The starting design was a 126-residue nanobody modelled against an ANTAR domain-containing protein from Paeniglutamicibacter sulfureus, with all three CDRs resting on a largely helical surface. Everything said here about structures and binding comes from computed predictions, with nothing measured.

Target sequence: MREALASRDVIGQAKGILVERYKLTAAEAFTLLAQASSRSNIKLVNVAGHLANTGNFPSPEPSSASV

Starting nanobody: QVQLVESGGGLVQAGGSLRLSCAASGRIDSHYMMGWFRQAPGKEREIVGAILLINGRTYYADSVRGRVTISRDYAQNTVYLQMNSLKPEDTAVYYCAAQDLLELSGEVDEKYFDYWGQGTQVTVSS

Computed backbone of the complex, before any changes:
């Protein structure tokens, strides 16, 4: 119960960021999250968490010194 | 990666109309924002307008509001800029640009657009 509510809360936060940033509906914001999740192979809740914490979608490539 | 090619530029008399096209090669899915920019001689490049492909929402700069319309053709992977009531001040090179919203947290600002066409000249004679 607590974990499911926490996951829904972070997804809601991420949707809110996209709604404000791009003036989307909540459904459209969810579509962007889902596309980012699908493209990166990162679970939706983790994409949402990354967006909420950093303001950006996660990179599909490792960000460490992979020059 | 996205390659953009503008077309439809040319010479037109003041008061006339012109439609510019931006053909994209490669993938421009619903998560792209497409923009039109212009640069007149001796001036900085400026936004003309933008369109969110996810929902078709458009933005227009105040200098062109009411005179331009941005639209898209899903089937041909093409975005258009319809310009009406053209003025000599609209003379510029017009650029099509794109940003992938999944890679950038960008706004309608040229620094967030990663993909640019070579531009098409529009000349409005008085």

Numbering runs sequentially along each chain, without an antibody scheme. In CDR1, Ser30 hydrogen-bonded to the target's Gln35, and His31 lay against the same residue. In CDR2, Leu52 touched target Tyr22, Ile54 covered target Glu28, Thr31 and Leu32, Asn55 hydrogen-bonded to that Glu28, and Arg57 bonded to the backbone of target Lys23. In CDR3, Leu101 met target Tyr22, Leu102 nestled among target Gln35, Ala36, Arg39 and Phe57, and Asp100 and Glu103 formed salt bridges with that Arg39.

Every substitution was in the nanobody, and each step was compared with the reference, meaning the best design up to that point.

Step 1 examined alanine in place of Ser30 with leucine in place of Asn55, and predicted binding was diminished. The old side chains had hydrogen-bonded to target Gln35 and Glu28 respectively, which neither replacement can do. The variant found no reliable pose, so its new contacts were unknown.

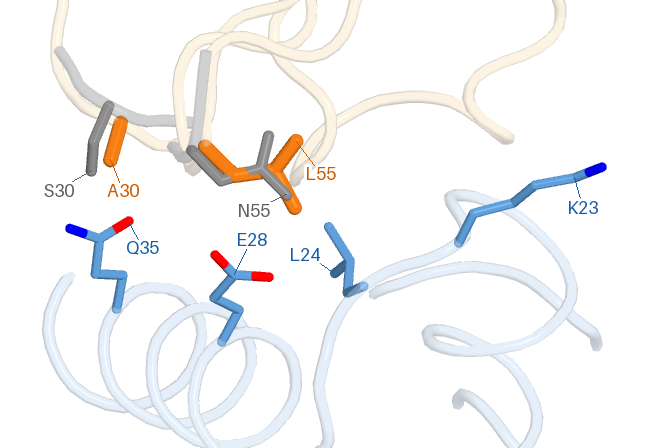
Alanine for Ser30 and leucine for Asn55 near target Glu28 and Gln35, with old side chains gray, new ones orange and target residues blue. These views use one predicted model apiece and draw its polar contacts as dashes; the text follows the consensus of the predictions, so the two can differ.

With only leucine in place of Asn55, in step 2, the binder appeared to underperform the reference. Again the model could not place it with confidence. This substitution was therefore enough to do harm, perhaps because a bulky, greasy group is a poor neighbour for the carboxylate of target Glu28.

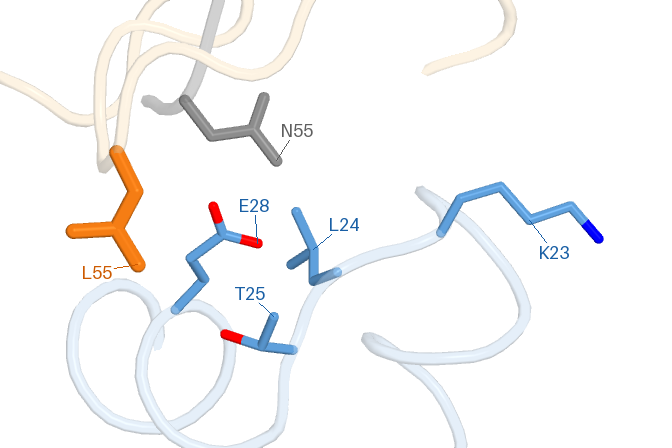
Leucine for Asn55 beside target Lys23, Leu24, Thr25 and Glu28.

Swapped into the reference in step 3, histidine in place of Asn55 and asparagine in place of Leu102 impaired predicted binding. No dependable pose emerged. Histidine brought a ring next to target Glu28, while asparagine put a polar amide where leucine had covered target Ala36 and Phe57. Either could have been responsible.

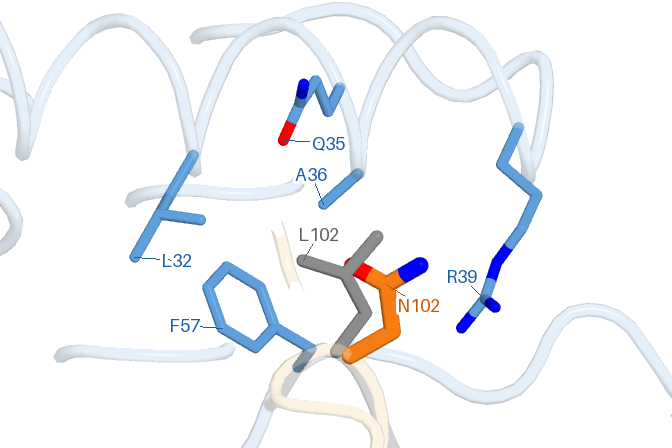
Asparagine for Leu102, overlaid on the earlier pose, with target Gln35, Ala36, Arg39 and Phe57.

For step 4, asparagine in place of Ser30 plus serine in place of Leu104, the takeaway was that predicted binding improved. Asn30 kept the hydrogen bond to target Gln35. Leu104 had only grazed target Tyr22, and Ser104 only grazed target Asn56, so the contacts offered little explanation. Both substitutions were carried into the new reference.

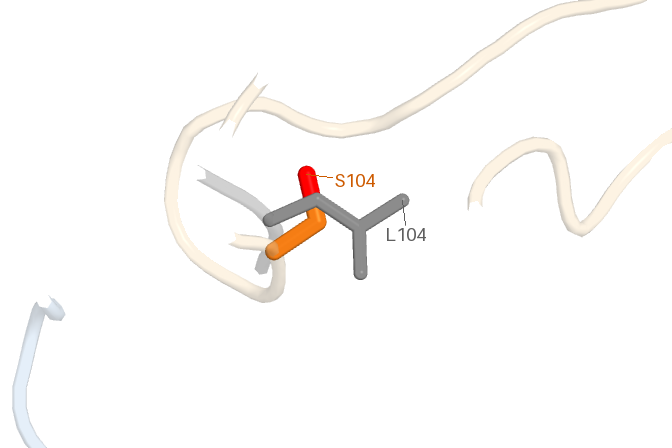
Serine for Leu104, with no target residue near enough to draw.

Step 5 examined serine in place of Asn30 with glycine in place of Glu103, and modelled binding was weakened. The restored Ser30 still bonded to target Gln35. Glu103, however, had both leaned on target Arg39 and paired with its charge, whereas glycine scarcely reached it. That loss was the likelier cause, though it was not tested alone.

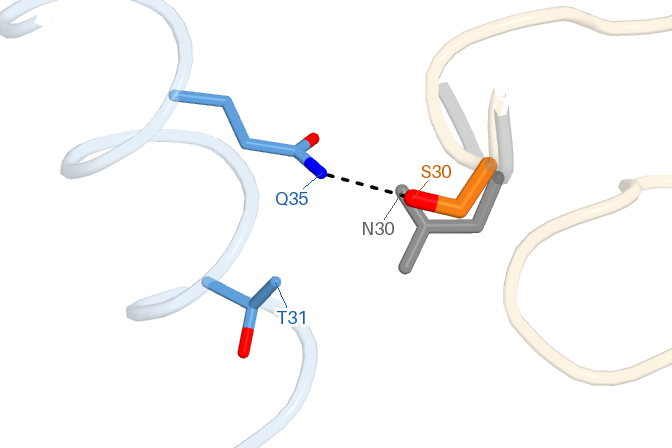
Serine for Asn30 beside target Thr31 and Gln35.

With leucine in place of Ile54 and aspartate in place of Ser105, the step 6 binder was predicted to fall short of the reference. Leu54 kept the contacts with target Glu28 and Leu32 and added target Leu24. The backbone hydrogen bond from position 105 moved from target Tyr22 to Arg21. That shift may have reflected a less favorable seating of CDR3, but the extra packing in CDR2 evidently did not make the pair a gain.

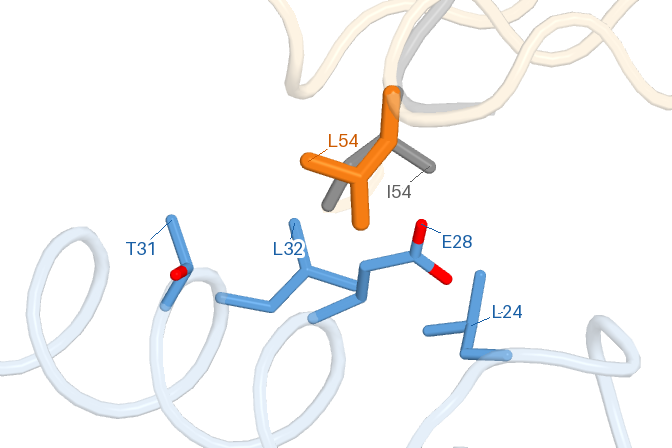
Leucine for Ile54 among target Leu24, Glu28, Thr31 and Leu32.

Introduced in step 7, glycine in place of Leu52 and alanine in place of Ile54 severely impaired predicted binding. The original side chains had covered target Tyr22, Glu28 and Leu32, and the trimmed variant had no trustworthy pose. Removing so much hydrophobic surface probably left CDR2 with little to hold on by.

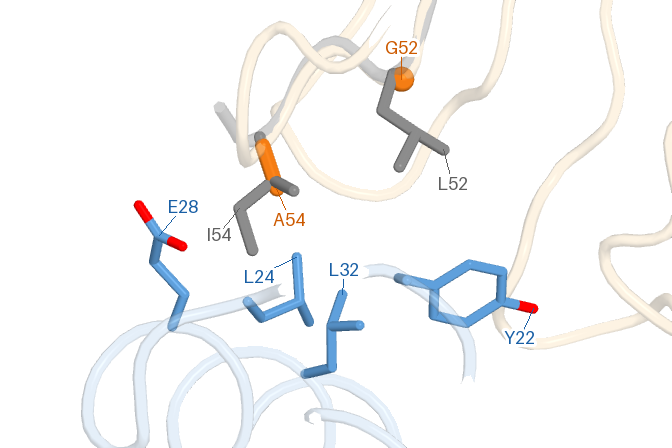
Glycine for Leu52 and alanine for Ile54, overlaid on the earlier pose, with target Tyr22, Leu24, Glu28 and Leu32.

The takeaway for serine in place of Asn55, step 8, was that computed binding improved. In the reference, Asn55 had by then only been brushing target Tyr22, Lys23, Leu24 and Glu28, and serine brushed just Leu24 and Glu28. No new bond accounted for the gain. Together with the leucine result, it suggested that a small polar residue suits this edge of the site. Ser55 joined the reference.

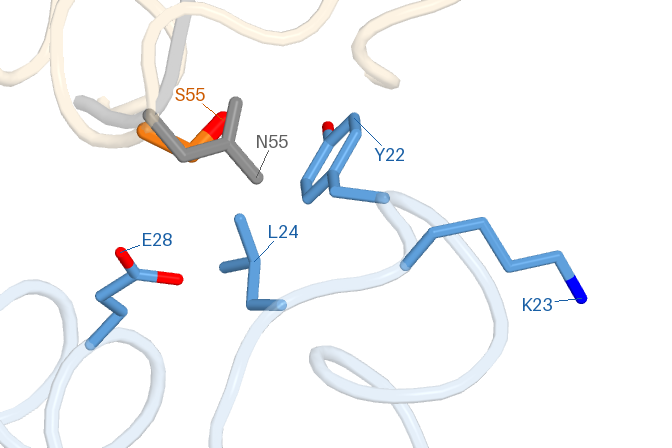
Serine for Asn55 near target Tyr22, Lys23, Leu24 and Glu28.

Step 9 examined arginine in place of Gln99 with valine in place of Glu103, and predicted binding was reduced. Gln99 had made no lasting contact, and arginine merely skimmed target Tyr22. Valine gave up the salt bridge to target Arg39, although the backbone of Leu102 gained a hydrogen bond to that residue. Losing an acid and adding a base plausibly made CDR3 a poorer partner for the arginine.

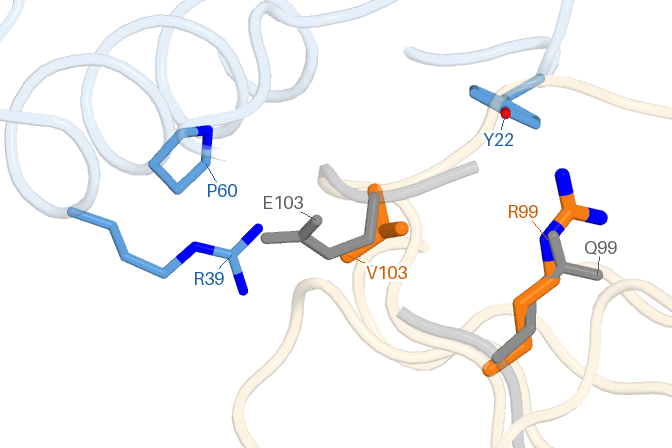
Arginine for Gln99 and valine for Glu103, with target Tyr22, Arg39 and Pro60.

With leucine in place of Ser105, in step 10, the binder appeared roughly to match the reference. Both residues hydrogen-bonded to target Tyr22 through their backbone, and the larger side chain found no packing of its own, which fitted the neutral prediction. The reference kept its serine.

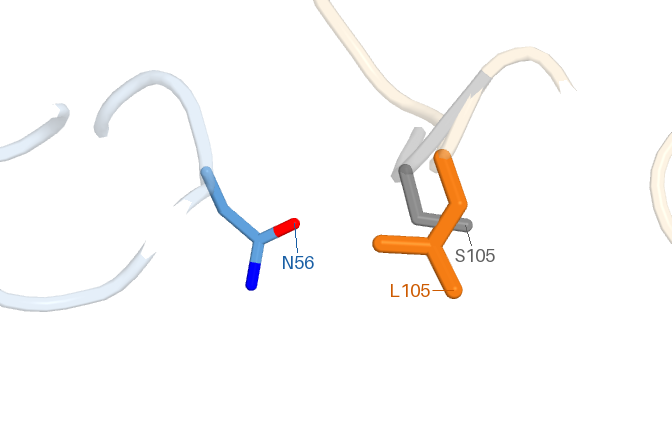
Leucine for Ser105 near target Asn56.

Swapped in at step 11, proline in place of Leu102 and isoleucine in place of Glu103 badly impaired modelled binding. Leu102 had sat against target Gln35, Ala36 and Phe57, and Glu103 had paired with target Arg39. The variant could not be docked convincingly. Proline restricts the backbone and isoleucine has no charge, so loop shape, packing and electrostatics may all have suffered.

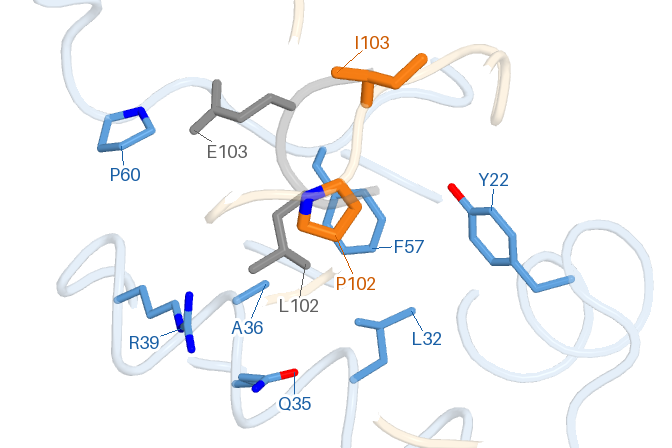
Proline for Leu102 and isoleucine for Glu103, with target Gln35, Ala36, Arg39 and Phe57.

For step 12, leucine in place of Ser105 together with glycine in place of Glu107, the takeaway was that predicted binding improved greatly. Where serine had offered just a backbone bond to target Tyr22, Leu105 now packed among target Leu18, Tyr22, Asn56 and Phe57, with backbone bonds to both Tyr22 and Asn56. The binder's Gly106 gained a backbone bond to target Tyr22, and Ile54 reached target Leu24.

Position 107 made no steady contact before or after. Since the same leucine had done nothing appreciable alone, glycine probably acted indirectly, letting the loop bend so that Leu105 could enter this hydrophobic patch. Both substitutions went into the reference.

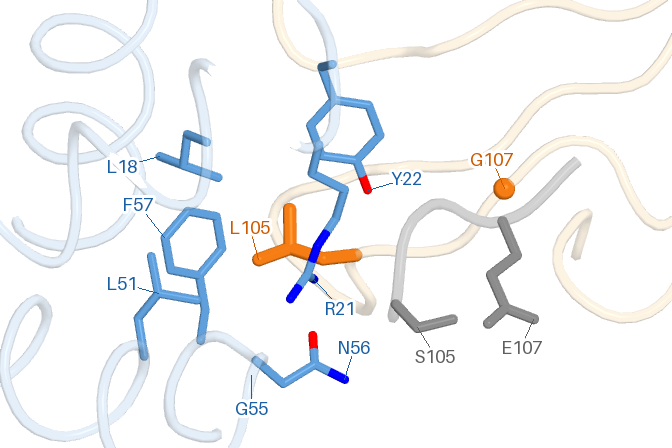
Leucine for Ser105 and glycine for Glu107, with target Leu18, Tyr22, Asn56 and Phe57.

Step 13 examined arginine in place of Leu101 with asparagine in place of Leu105, and predicted binding was sharply diminished. Both leucines had pressed against target Tyr22, and no credible pose remained without them. A charge and an amide would be costly to bury there, which may explain the result.

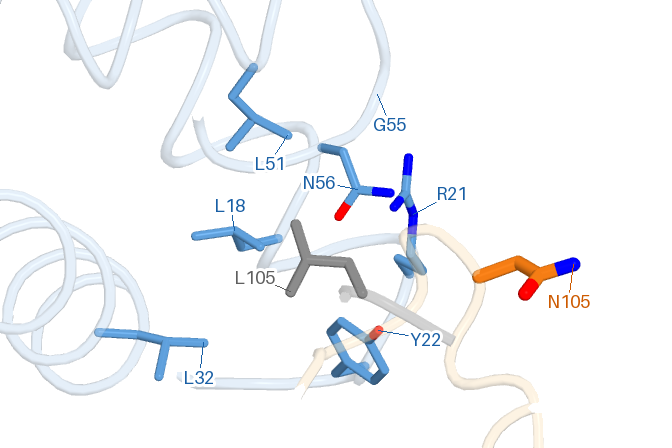
Asparagine for Leu105, overlaid on the earlier pose, with target Leu18, Tyr22, Leu32 and Asn56.

With methionine in place of Leu101 and isoleucine in place of Leu102, the step 14 binder appeared to underperform the reference by a wide margin. Met101 kept target Tyr22 and added Leu32, while Ile102 touched the same target residues as before: Leu32, Gln35, Ala36, Arg39 and Phe57. The contacts did not explain the drop. Methionine's flexibility or isoleucine's branching next to the backbone may have spoiled a close fit.

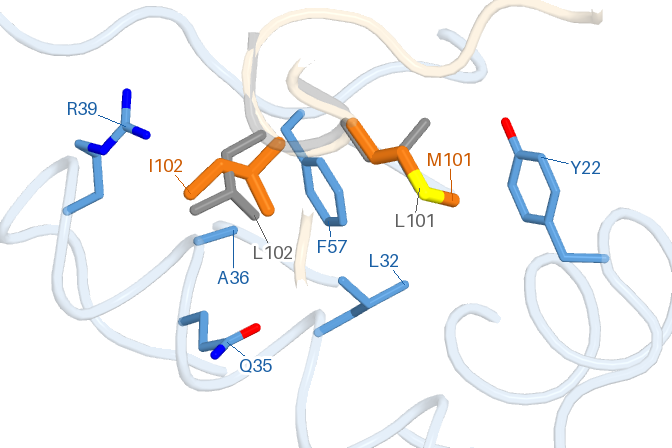
Methionine for Leu101 and isoleucine for Leu102, with target Tyr22, Leu32, Ala36 and Phe57.

Put back in step 15, serine in place of Leu105 greatly impaired computed binding. The leucine's packing and backbone bonds gave way to hydrogen bonding with target Asn56 alone. Elsewhere, the binder's Met33 and Gly106 lost target Tyr22, and Ile54 lost target Leu24. Gly107 was still present, so the gain in step 12 seemed to need both the glycine and the leucine.

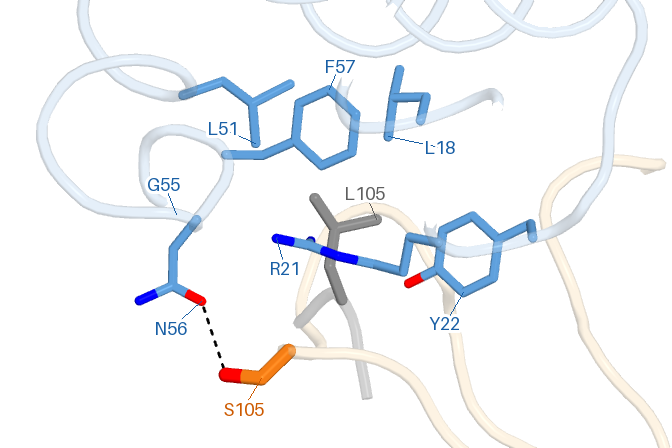
Serine for Leu105 among target Leu18, Tyr22, Asn56 and Phe57.

The takeaway for step 16, glutamate in place of Leu102 and phenylalanine in place of Leu105, was that predicted binding deteriorated severely. These leucines had both met target Phe57, and the variant had no well-defined pose. Despite nearby target Arg39, glutamate would have faced nonpolar target Leu32 and Ala36, and phenylalanine may have been too large. Their effects could not be separated.

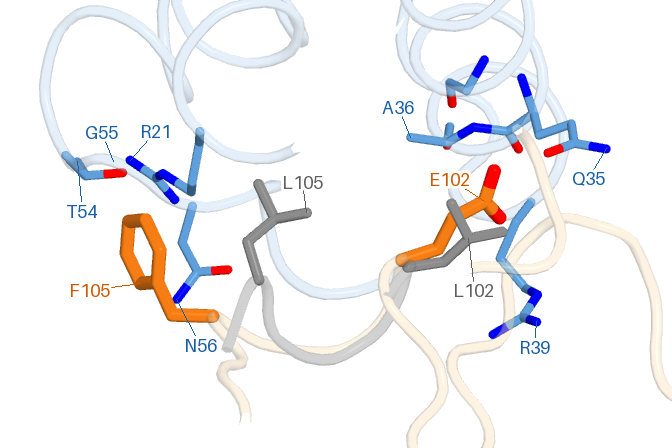
Glutamate for Leu102 and phenylalanine for Leu105, overlaid on the earlier pose, with target Leu32, Ala36, Arg39 and Asn56.

Step 17 examined glutamate in place of Asp100 with isoleucine in place of Leu101, and modelled binding was much diminished. Asp100 had paired with target Arg39 and Leu101 had rested on target Tyr22, but the variant's placement was uncertain. Charge and hydrophobicity were both preserved, which pointed to side-chain length or branching as the problem.

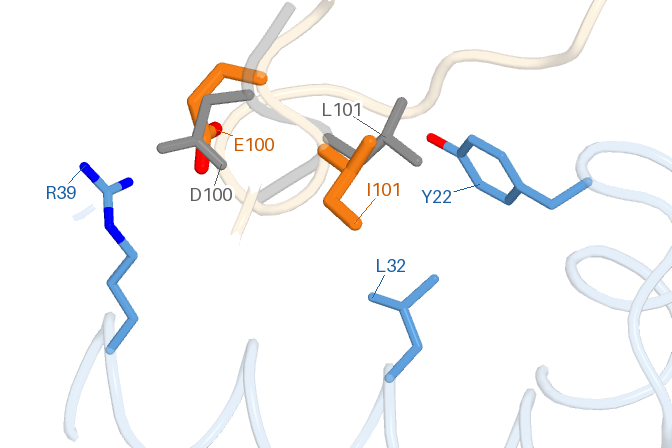
Glutamate for Asp100 and isoleucine for Leu101, with target Tyr22, Leu32 and Arg39.

With serine in place of Asp100, in step 18, the binder was predicted to trail the reference. The salt bridge to target Arg39 became an ordinary hydrogen bond. As this substitution came alone, it suggested that the negative charge contributed something a hydroxyl could not supply.

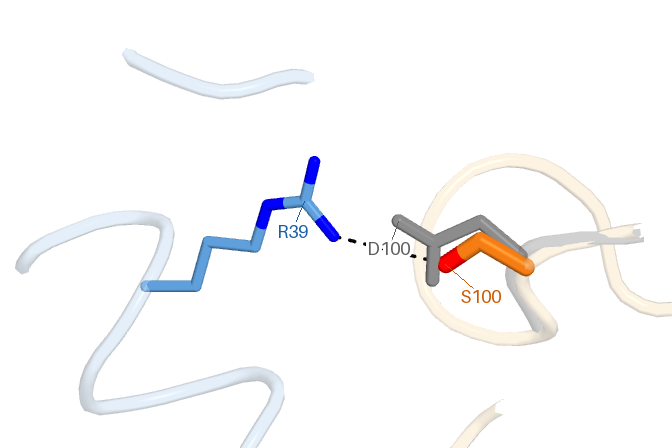
Serine for Asp100 beside target Arg39.

The best design overall was the one from step 12, carrying Asn30, Ser55, Ser104, Leu105 and Gly107. It had a confidently modelled interface and was predicted to bind far better than the start.

Final nanobody: QVQLVESGGGLVQAGGSLRLSCAASGRIDNHYMMGWFRQAPGKEREIVGAILLISGRTYYADSVRGRVTISRDYAQNTVYLQMNSLKPEDTAVYYCAAQDLLESLGGVDEKYFDYWGQGTQVTVSS

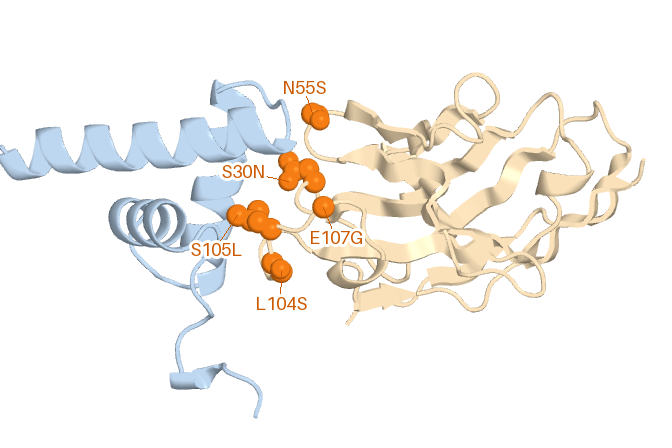
The whole final complex, with the target pale blue, the binder pale orange and side chains that differ from the start as orange spheres.

For this target, the predictions favored hydrophobic cover around its Tyr22, supplied by the binder's Met33, Leu52, Leu101 and Leu105, with backbone hydrogen bonds from positions 105 and 106. Leu105 also reached target Leu18 and Phe57, but paid off only with glycine at 107. Leu102 covered the patch around target Leu32, Ala36 and Phe57, and Ile54 the one around target Leu24 and Glu28.

Among the polar positions, they favored aspartate at 100 facing target Arg39, a hydrogen-bonding side chain at 30 for target Gln35, and a small polar residue at 55. Glu103 looked worth keeping too, although it was only ever replaced alongside another substitution and its salt bridge was not among the final contacts.

The predictions argued against leucine at 55, stripping down the hydrophobic side chains of CDR2, removing the acids near target Arg39, and putting polar or charged groups at 101, 102 or 105. Even paired conservative swaps within positions 100 to 102 fared badly, so shape there seemed to matter as much as chemical class.